Researcher: The target is an MbcA/ParS/Xre antitoxin family protein from Pseudoalteromonas, and the sequence I have may be only one domain of it. The binder is a nanobody, numbered sequentially along its chain, as is the target.
Target: MDKVRQEDLQRTAQVALKTFFNIMKAWQIEPYKQKTLLGARGAHIYEQWQQGCAGSLSEDVLIRISYVIGIYRGLGLIFNDRLQADSWINKPNEHFDGLSALEYILDDVDEGLKNVRTLIDII
Starting nanobody: DVQLVESGGGLVQPGGSLRLSCAASESLSNLPVMAWYRQGPGEQRELVAVINNGGRTNYADSVKGRFTISRDNAKNMVYLLMSNLRPEDTAVYYCNRFLGEPWGQGTQVTVSS

Computed backbone of the complex, before any changes:
């Protein structure tokens, strides 16, 4: 892998992580739940990623981040108010039998993200 | 909070038609995605149809081809035209913002011979 491609992968990882953590702040998600969403194996890896100290990210982490970003953007299209859009992930709702979308996702992160994104994309 | 009032339900024979109406207390231009849901006896509430400000729609498979959602932003109205009704369409029908809460009282549709 040449030096230019290596730098592009690092920049992609840094941008993805920065966007993810900005969304976590907007959604007011606790660090423990953020670790679960990312699949971070330990506190040191999570802290490194939070500081932007990642070389590259595994494909599964990038896919999880891409679903989170997609959900965030889709909510902005559904709600005309950013505060309402940002609050939705934590509100209990009937689409998930009284669980919040976040609680639903945390039960099985990869399938949960996929199913919530599918709901968001129905329109 | 927006107030949404459903109307137009009633008793209809199989094969019949009804048009449900949803009156919004504020401008529909501020409600980009509107939806109709229904809840049958002993069932969970399910999405029936959804419409955005651009007029793009989507429907549950069970009603596709028989139901038409529409919106009139000038009148702050959302409609559900139901055709070729069947007994399994019997439910309380609710209008809401897509993914929104709370729920109104709904309007009862009963399809029976």
């Amino acid at each position: 892998m040449d030096k230019v491609r290596q730098e592009d992968l690092q920049r992609t990882a840094q941008v993805a992580l920065k966007t993810f953590f900005n969304i976590m702040k907007a959604w007011q998600i606790e660090p423990y739940k953020q670790k679960t969403l990312l699949g971070a194996r330990g506190a040191h890896i999570y802290e490194q990623w939070q500081q932007g100290c990642a070389g590259s990210l595994s494909e599964d982490v990038l896919i999880r981040i891409s679903y989170v970003i997609g959900i965030y953007r889709g909510l902005g299209l559904i709600f005309n108010d950013r505060l309402q859009a940002d609050s939705w992930i934590n509100k209990p709702n009937e689409h998930f039998d009284g669980l919040s979308a976040l609680e639903y996702i945390l039960d099985d992160v990869d399938e949960g993200l996929k199913n919530v994104r599918t709901l968001i994309d129905i329109i | 909070d927006v107030q949404l009032v459903e109307s137009g339900g009633g008793l209809v024979q199989p094969g019949g038609s009804l048009r449900l109406s949803c009156a919004a207390s504020e401008s529909l231009s501020n409600l980009p995605v509107m939806a109709w849901y229904r809840q049958g006896p002993g069932e969970q509430r399910e999405l029936v149809a959804v419409i955005n400000n651009g007029g793009r729609t989507n429907y549950a498979d069970s009603v596709k081809g028989r139901f038409t959602i529409s919106r009139d932003n000038a009148k702050n109205m959302v409609y559900l035209l139901m055709s070729n009704l069947r007994p399994e369409d019997t439910a309380v029908y609710y209008c809401n913002r897509f993914l929104g809460e709370p729920w109104g009282q709904g309007t009862q549709v009963t399809v029976s011979s």
Where does the nanobody sit?

Modeller: On a largely greasy patch with a polar edge. Target helices supply Leu77, Ile78, Gln84, Trp88, Leu119 and Ile120; loops supply Phe79, Asn80, Asn93, Glu94, Asp97 and the chain's last two residues, Ile122 and Ile123. The binder's framework grips the polar edge: Arg45 forms a salt bridge with target Glu94, and Gln44 hydrogen-bonds to Asp97. In CDR2, the Asn58 side chain hydrogen-bonds to the backbone of target Ile122. All of this, structures and binding outcomes alike, is computed by a prediction model; nothing here is measured.

Researcher: Round one is Arg97Ala, in CDR3. Is this mutation favourable or unfavourable for binding?

Modeller: In the parent sequence, Arg97 hydrogen-bonds to target Gln84. Losing it is predicted to be strongly unfavourable, so the parent sequence stays. The model finds no placement it trusts for the variant, so there are no new contacts to read. A likely reason is that alanine's small, nonpolar side chain cannot replace that hydrogen bond.

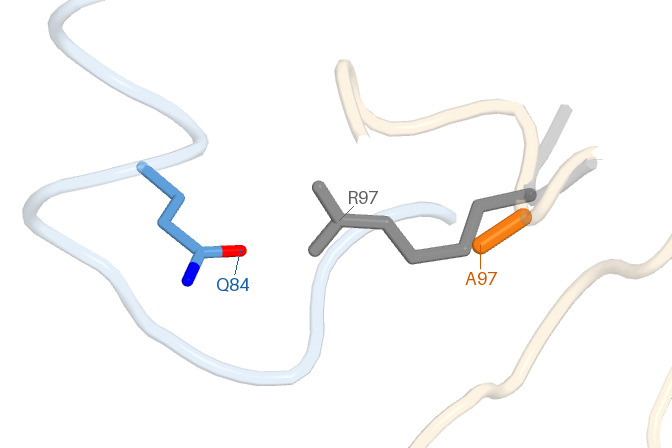
Close-up of Arg97Ala laid onto the parent's pose, near target Gln84, with the old side chain gray, the new one orange and the target's residues blue. These views use one predicted model apiece and draw its polar contacts as dashes; only those that persist from model to model count as bonds in the text.

Researcher: Next is Leu99Gln, also in CDR3. Does this variant still hold onto the target as well as before?

Modeller: Leu99 sits in the greasy patch, against target Ile78, Phe79, Trp88 and Leu119. The prediction is no: the variant holds on less well, and the parent sequence is kept. The nanobody settles in a different pose, where Gln99 keeps only Phe79. Glutamine's polar end probably suits these nonpolar neighbours poorly.

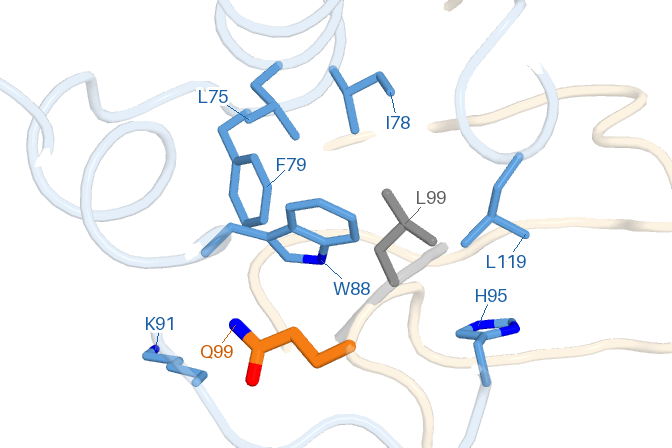
Close-up of Leu99Gln, with target Ile78, Phe79, Trp88 and Leu119 among the residues drawn.

Researcher: Round three is Pro32Lys+Asn52Tyr+Leu99Asn, one mutation in each CDR. Does the set make this a better binder?

Modeller: In the parent sequence, Pro32 packs against target Asn80, Asn52 against Ile123, and Leu99 against its four greasy neighbours. The set makes a much worse binder, by prediction, and is dropped. No reliable pose emerges. Asparagine at 99 again puts a polar group where leucine was, which may contribute, but three changes made together cannot be told apart.

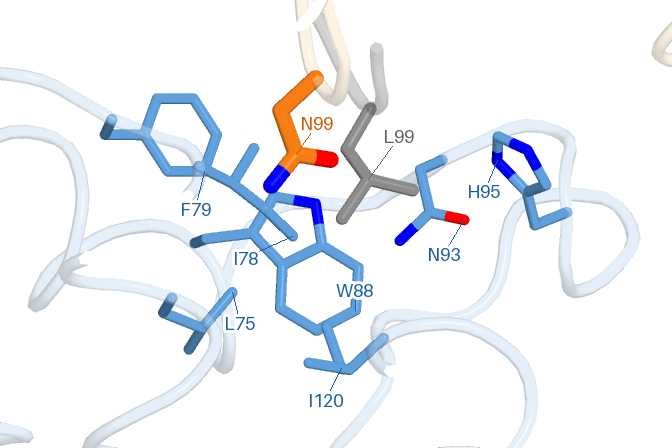
Close-up of Leu99Asn from this round, laid onto the parent's pose, with target Ile78, Phe79 and Trp88 among the residues drawn.

Researcher: Now Pro32Ala alone, in CDR1. Where does it stand relative to the parent sequence?

Modeller: Pro32 packs on target Asn80. The alanine variant is predicted to fall behind the parent sequence, plainly but not drastically, so proline stays. Ala32 makes only marginal contact with Leu77, Ile78 and Asn80. The simplest inference is size: alanine offers less surface to pack with.

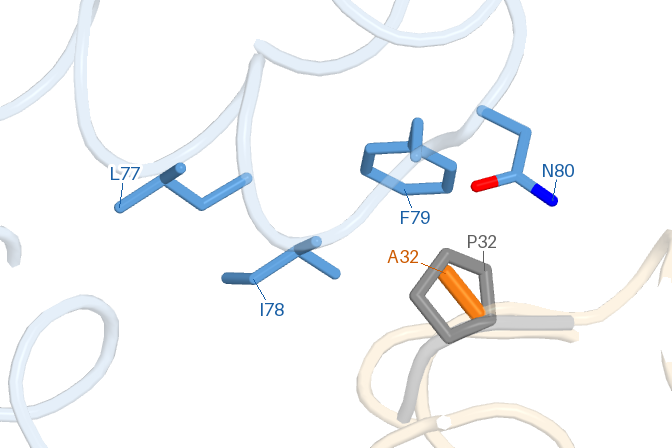
Close-up of Pro32Ala beside target Leu77, Ile78, Phe79 and Asn80.

Researcher: Round five combines Val50Gln+Arg56Trp+Arg97Thr. Favourable or unfavourable?

Modeller: Val50 packs on target Ile123 from CDR2. Arg56 packs there too, and its side chain hydrogen-bonds to the backbone of Ile123. Arg97 holds Gln84. The combination is predicted to be highly unfavourable and isn't carried forward. The model offers no dependable pose. Arg97 already looked sensitive on its own, but how much each change costs here is unknown.

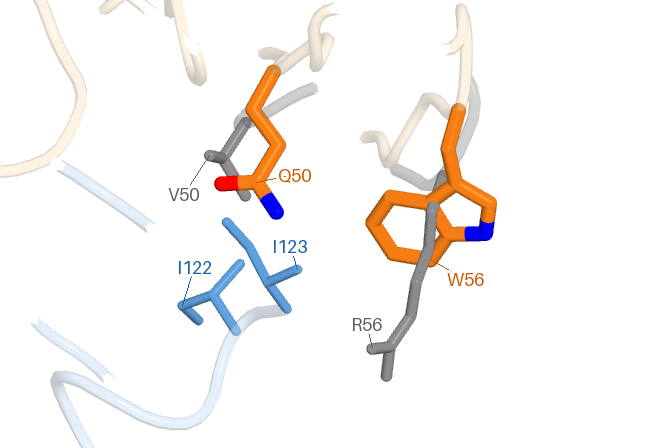
Close-up of Val50Gln and Arg56Trp from this round, near target Ile122 and Ile123.

Researcher: Then Val50Thr by itself. Does it hold on as well as before?

Modeller: Val50 still packs on target Ile123 in the parent sequence. The predicted answer is no, and the loss is large; valine is retained. Again the model cannot place the variant with confidence. Threonine is close to valine in size but carries a hydroxyl, so the inference is that this spot wants a nonpolar side chain.

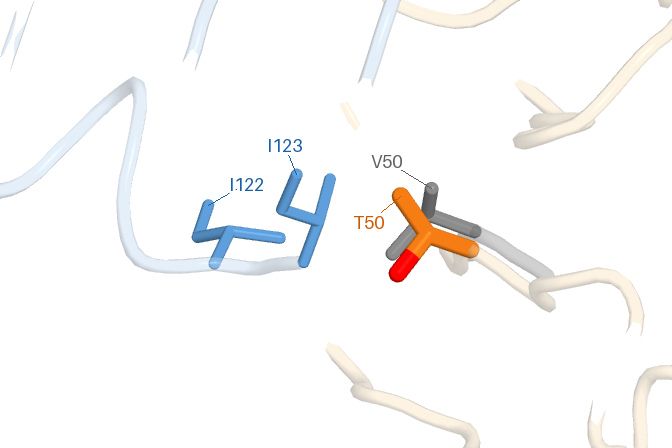
Close-up of Val50Thr, near target Ile122 and Ile123.

Researcher: Round seven is Gly100Ser, in CDR3. Does it make a better binder?

Modeller: Gly100 has no lasting contact with the target. Yes, the serine variant is predicted to bind better, and it becomes the parent sequence. Ser100 itself only grazes target Phe79, while neighbouring Phe98 now also packs on Ile123. That extra nonpolar contact may help, though the contacts don't show how serine brings it about.

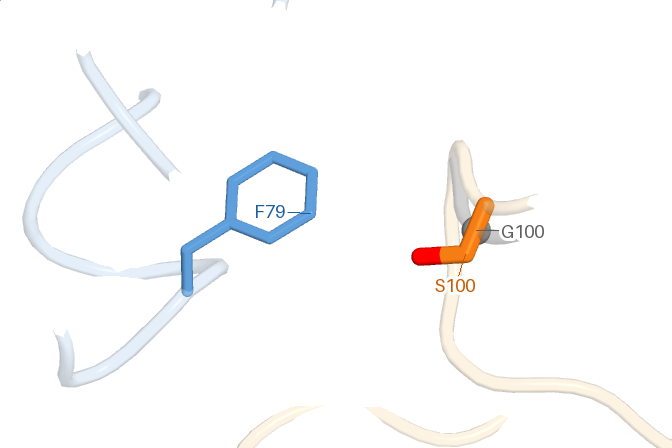
Close-up of Gly100Ser beside target Phe79.

Researcher: With Ser100 in place, we return to position 50 with Val50Lys. Where does it stand?

Modeller: Val50 is still the residue packing on target Ile123. The lysine variant is predicted to land far behind the parent sequence, so it is rejected. Its pose cannot be trusted either. A positive charge facing the isoleucines at the end of the target chain is a likely problem.

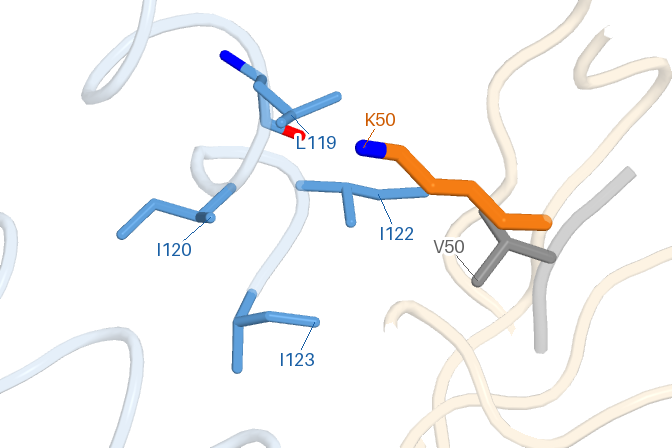
Close-up of Val50Lys, near target Leu119, Ile120, Ile122 and Ile123.

Researcher: Round nine is Val33Phe+Gly54Asp+Thr57Trp, the first in CDR1 and the others in CDR2. Favourable or unfavourable?

Modeller: Val33 packs on target Ile78 and Ile123; Gly54 has no steady contact, and Thr57 just brushes Ile123. The set is predicted to be favourable, and all three mutations join the parent sequence. Phe33 keeps both contacts and adds Leu77. Asp54 still touches nothing steadily, and Trp57 does no more than threonine did. Elsewhere, the backbone of binder Asn30 gains a hydrogen bond to Asn80, and Val50 adds Ile122, while Tyr37 loses His95 and Phe98 loses Ile123. Phenylalanine's larger nonpolar surface is a plausible contributor, but the three mutations are never separated.

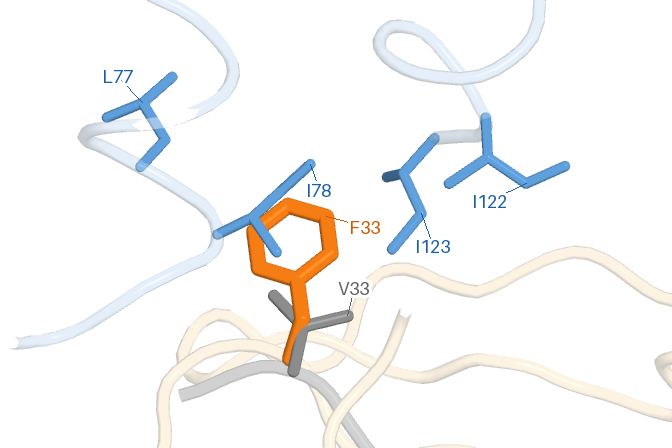
Close-up of Val33Phe from this round, near target Leu77, Ile78, Ile122 and Ile123.

Researcher: Next, Phe33Leu+Val50Phe+Glu101Arg. Does this variant hold on as well?

Modeller: Phe33 packs on target Leu77, Ile78 and Ile123, and Val50 on Ile122 and Ile123. Glu101, in CDR3, sits uncomfortably near Glu94, which has the same charge. The prediction is no, by a wide margin, so none of the three is kept. No pose is reliable. Arginine should in principle ease the charge clash, so the contacts don't explain the result, and the changes can't be judged individually.

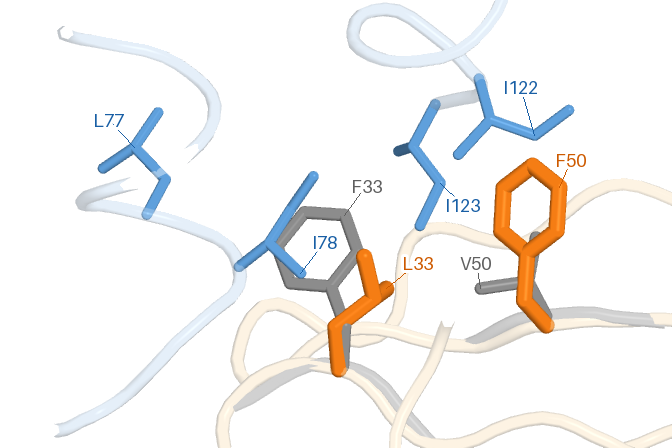
Close-up of Phe33Leu and Val50Phe from this round, laid onto the parent's pose, near target Leu77, Ile78, Ile122 and Ile123.

Researcher: Round eleven is Ser100Met. Does it make a better binder?

Modeller: Ser100 only grazes target Phe79. The prediction is that methionine makes no real difference, so serine stays. Met100 does pack on Phe79, and so now does Leu99; Glu101 packs on Asn93, and Trp103 hydrogen-bonds to Glu94. Why these added contacts bring no predicted gain isn't clear from the structure.

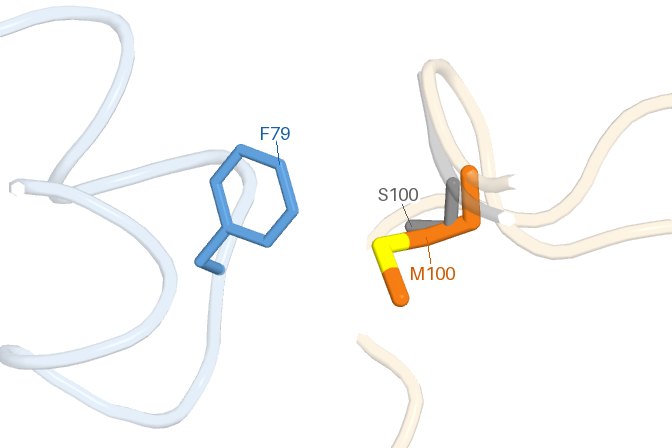
Close-up of Ser100Met beside target Phe79.

Researcher: Now Asn52Ser+Trp57Thr+Phe98Leu. Where does this stand against the parent sequence?

Modeller: Asn52 packs on target Ile123, Trp57 brushes the same residue, and Phe98 packs on Ile78 and Ile122. The triple variant is predicted to be far behind, and the parent sequence is unchanged. The model gives no trustworthy pose, and this round alone can't say which mutation matters.

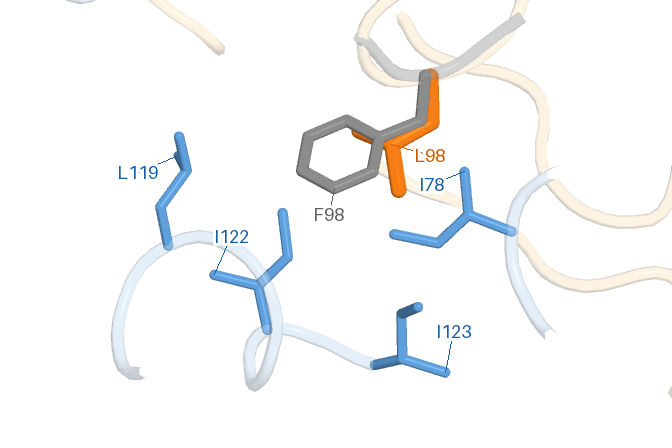
Close-up of Phe98Leu from this round, near target Ile78, Leu119, Ile122 and Ile123.

Researcher: Then Phe98Leu alone is a useful test. Favourable or unfavourable?

Modeller: Phe98 is the CDR3 residue against target Ile78 and Ile122. Alone, the mutation is predicted to be strongly unfavourable, so phenylalanine stays. It also leaves the model without a firm pose. Leucine is nonpolar too, so greasiness alone seems insufficient; the inference is that the site needs the flat aromatic ring or its size. This change could account for much of the previous round's loss, though the other two may still add to it.

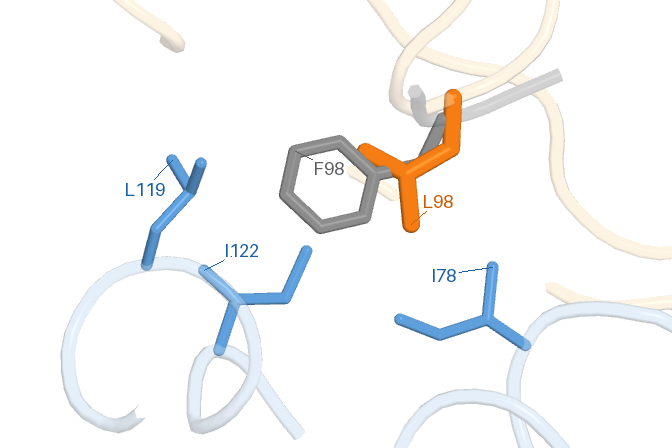
Close-up of Phe98Leu on its own, near target Ile78, Leu119 and Ile122.

Researcher: Round fourteen is Asn30Tyr+Phe33Ile+Leu99Ala. Does it hold on as well?

Modeller: The backbone of Asn30 hydrogen-bonds to target Asn80, and Phe33 packs on Leu77, Ile78 and Ile123. Leu99 packs on Ile78, Trp88 and Leu119, and its backbone hydrogen-bonds to Trp88. The prediction is no, much less well, and the set is discarded. No pose can be relied on. Both Phe33Ile and Leu99Ala shrink nonpolar side chains, which may cost packing, but the shares can't be divided.

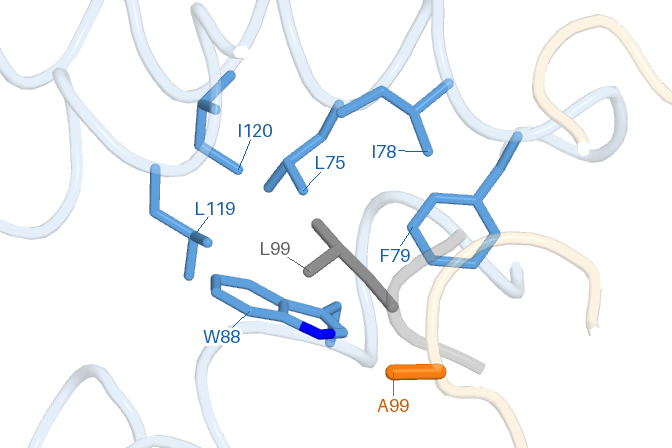
Close-up of Leu99Ala from this round, laid onto the parent's pose, with target Ile78, Trp88 and Leu119 among the residues drawn.

Researcher: Next is Leu31Ile+Arg56Lys+Leu99Pro. A better binder?

Modeller: Leu31 grazes target Asn80, Arg56 packs on Ile123, and Leu99 has the packing and backbone hydrogen bond just described. No, the prediction is a much worse one, and the parent sequence stands. The variant has no credible pose. Leu31Ile and Arg56Lys are mild swaps in polarity and charge, so Leu99Pro is the natural suspect, but nothing here isolates it.

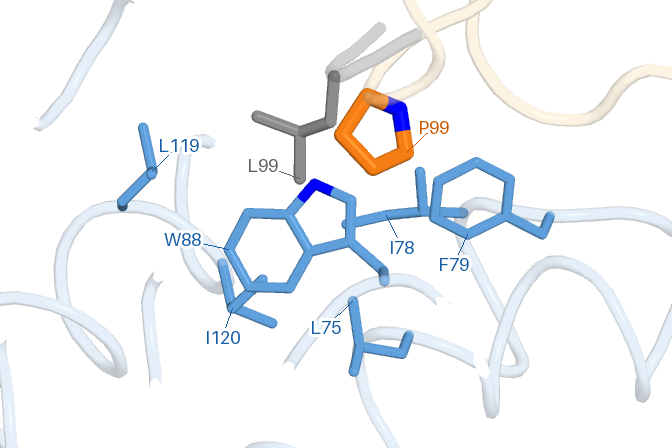
Close-up of Leu99Pro from this round, laid onto the parent's pose, with target Ile78, Trp88 and Leu119 among the residues drawn.

Researcher: Back to position 98, with Phe98Tyr. Where does it stand?

Modeller: Phe98 packs on target Ile78 and Ile122. The tyrosine variant is predicted to be ahead, and it becomes the parent sequence. Tyr98 keeps both contacts, and its side chain adds a hydrogen bond to the backbone of Leu119; in exchange, Leu99 loses Ile78. The likely benefit is an aromatic ring kept and a polar group that finds a partner.

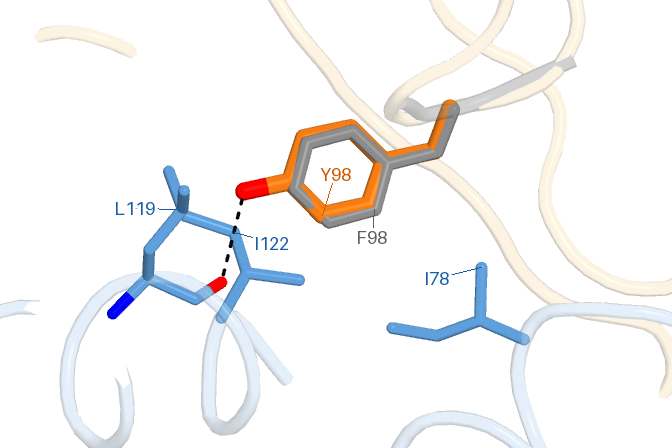
Close-up of Phe98Tyr, near target Ile78, Leu119 and Ile122.

Researcher: And Leu99Val, on that new parent sequence: favourable or unfavourable?

Modeller: Leu99 now packs on target Trp88 and Leu119, with its backbone hydrogen bond to Trp88 intact. Valine is predicted to be highly unfavourable, so leucine stays. No confident placement results. Valine is nonpolar but shorter, which suggests that reach matters here as well as greasiness.

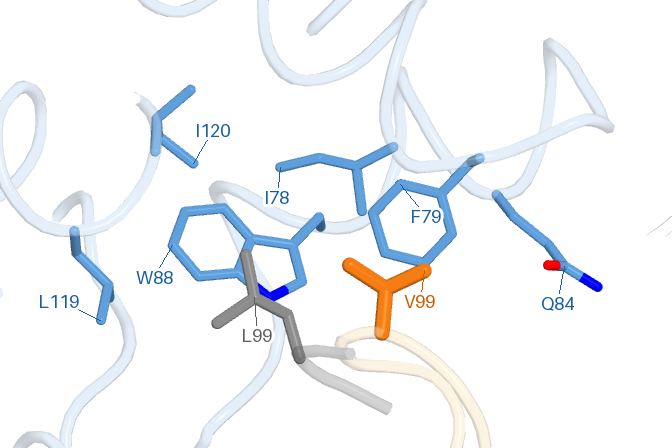
Close-up of Leu99Val laid onto the parent's pose, with target Trp88 and Leu119 among the residues drawn.

Researcher: Which sequence stands at the end?

Modeller: The one carrying Val33Phe+Gly54Asp+Thr57Trp+Phe98Tyr+Gly100Ser, predicted to bind far better than the starting nanobody.
Final nanobody: DVQLVESGGGLVQPGGSLRLSCAASESLSNLPFMAWYRQGPGEQRELVAVINNDGRWNYADSVKGRFTISRDNAKNMVYLLMSNLRPEDTAVYYCNRYLSEPWGQGTQVTVSS

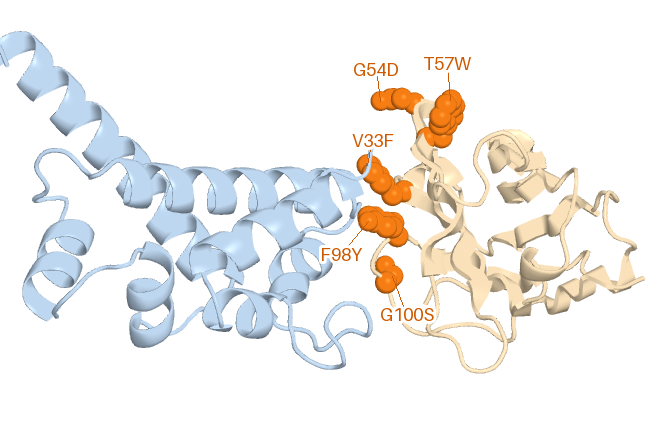
The whole final complex, with the target pale blue, the binder pale orange and the side chains that differ from the start shown as orange spheres.

Researcher: So what does this target want from a binder?

Modeller: The predictions favor a greasy centre held in place by a few polar contacts. Binder position 99 wants leucine: polar glutamine and shorter valine each lose ground alone, and asparagine, alanine and proline appear only in losing combinations. Position 98 wants an aromatic ring, ideally tyrosine, which also reaches the backbone of target Leu119. Position 50 wants a small nonpolar residue facing Ile122 and Ile123; threonine and lysine both fail alone, while glutamine and phenylalanine are tested only in company.

Researcher: And the rest?

Modeller: Keep Arg97 for target Gln84, and Pro32 for Asn80. Phenylalanine at 33 looks promising, but it arrives with two other mutations, and its replacements are never tried alone. Position 100 is more forgiving: serine is predicted to beat glycine, and methionine does about as well as serine. Arg45, Gln44 and Asn58 keep their polar contacts throughout the accepted designs and are never mutated, so their importance is inferred, not tested. Avoid polar or charged side chains against the isoleucines, and avoid trimming the residues that fill the greasy patch. Glu101 near target Glu94 remains an open question, since its only replacement comes in a losing trio.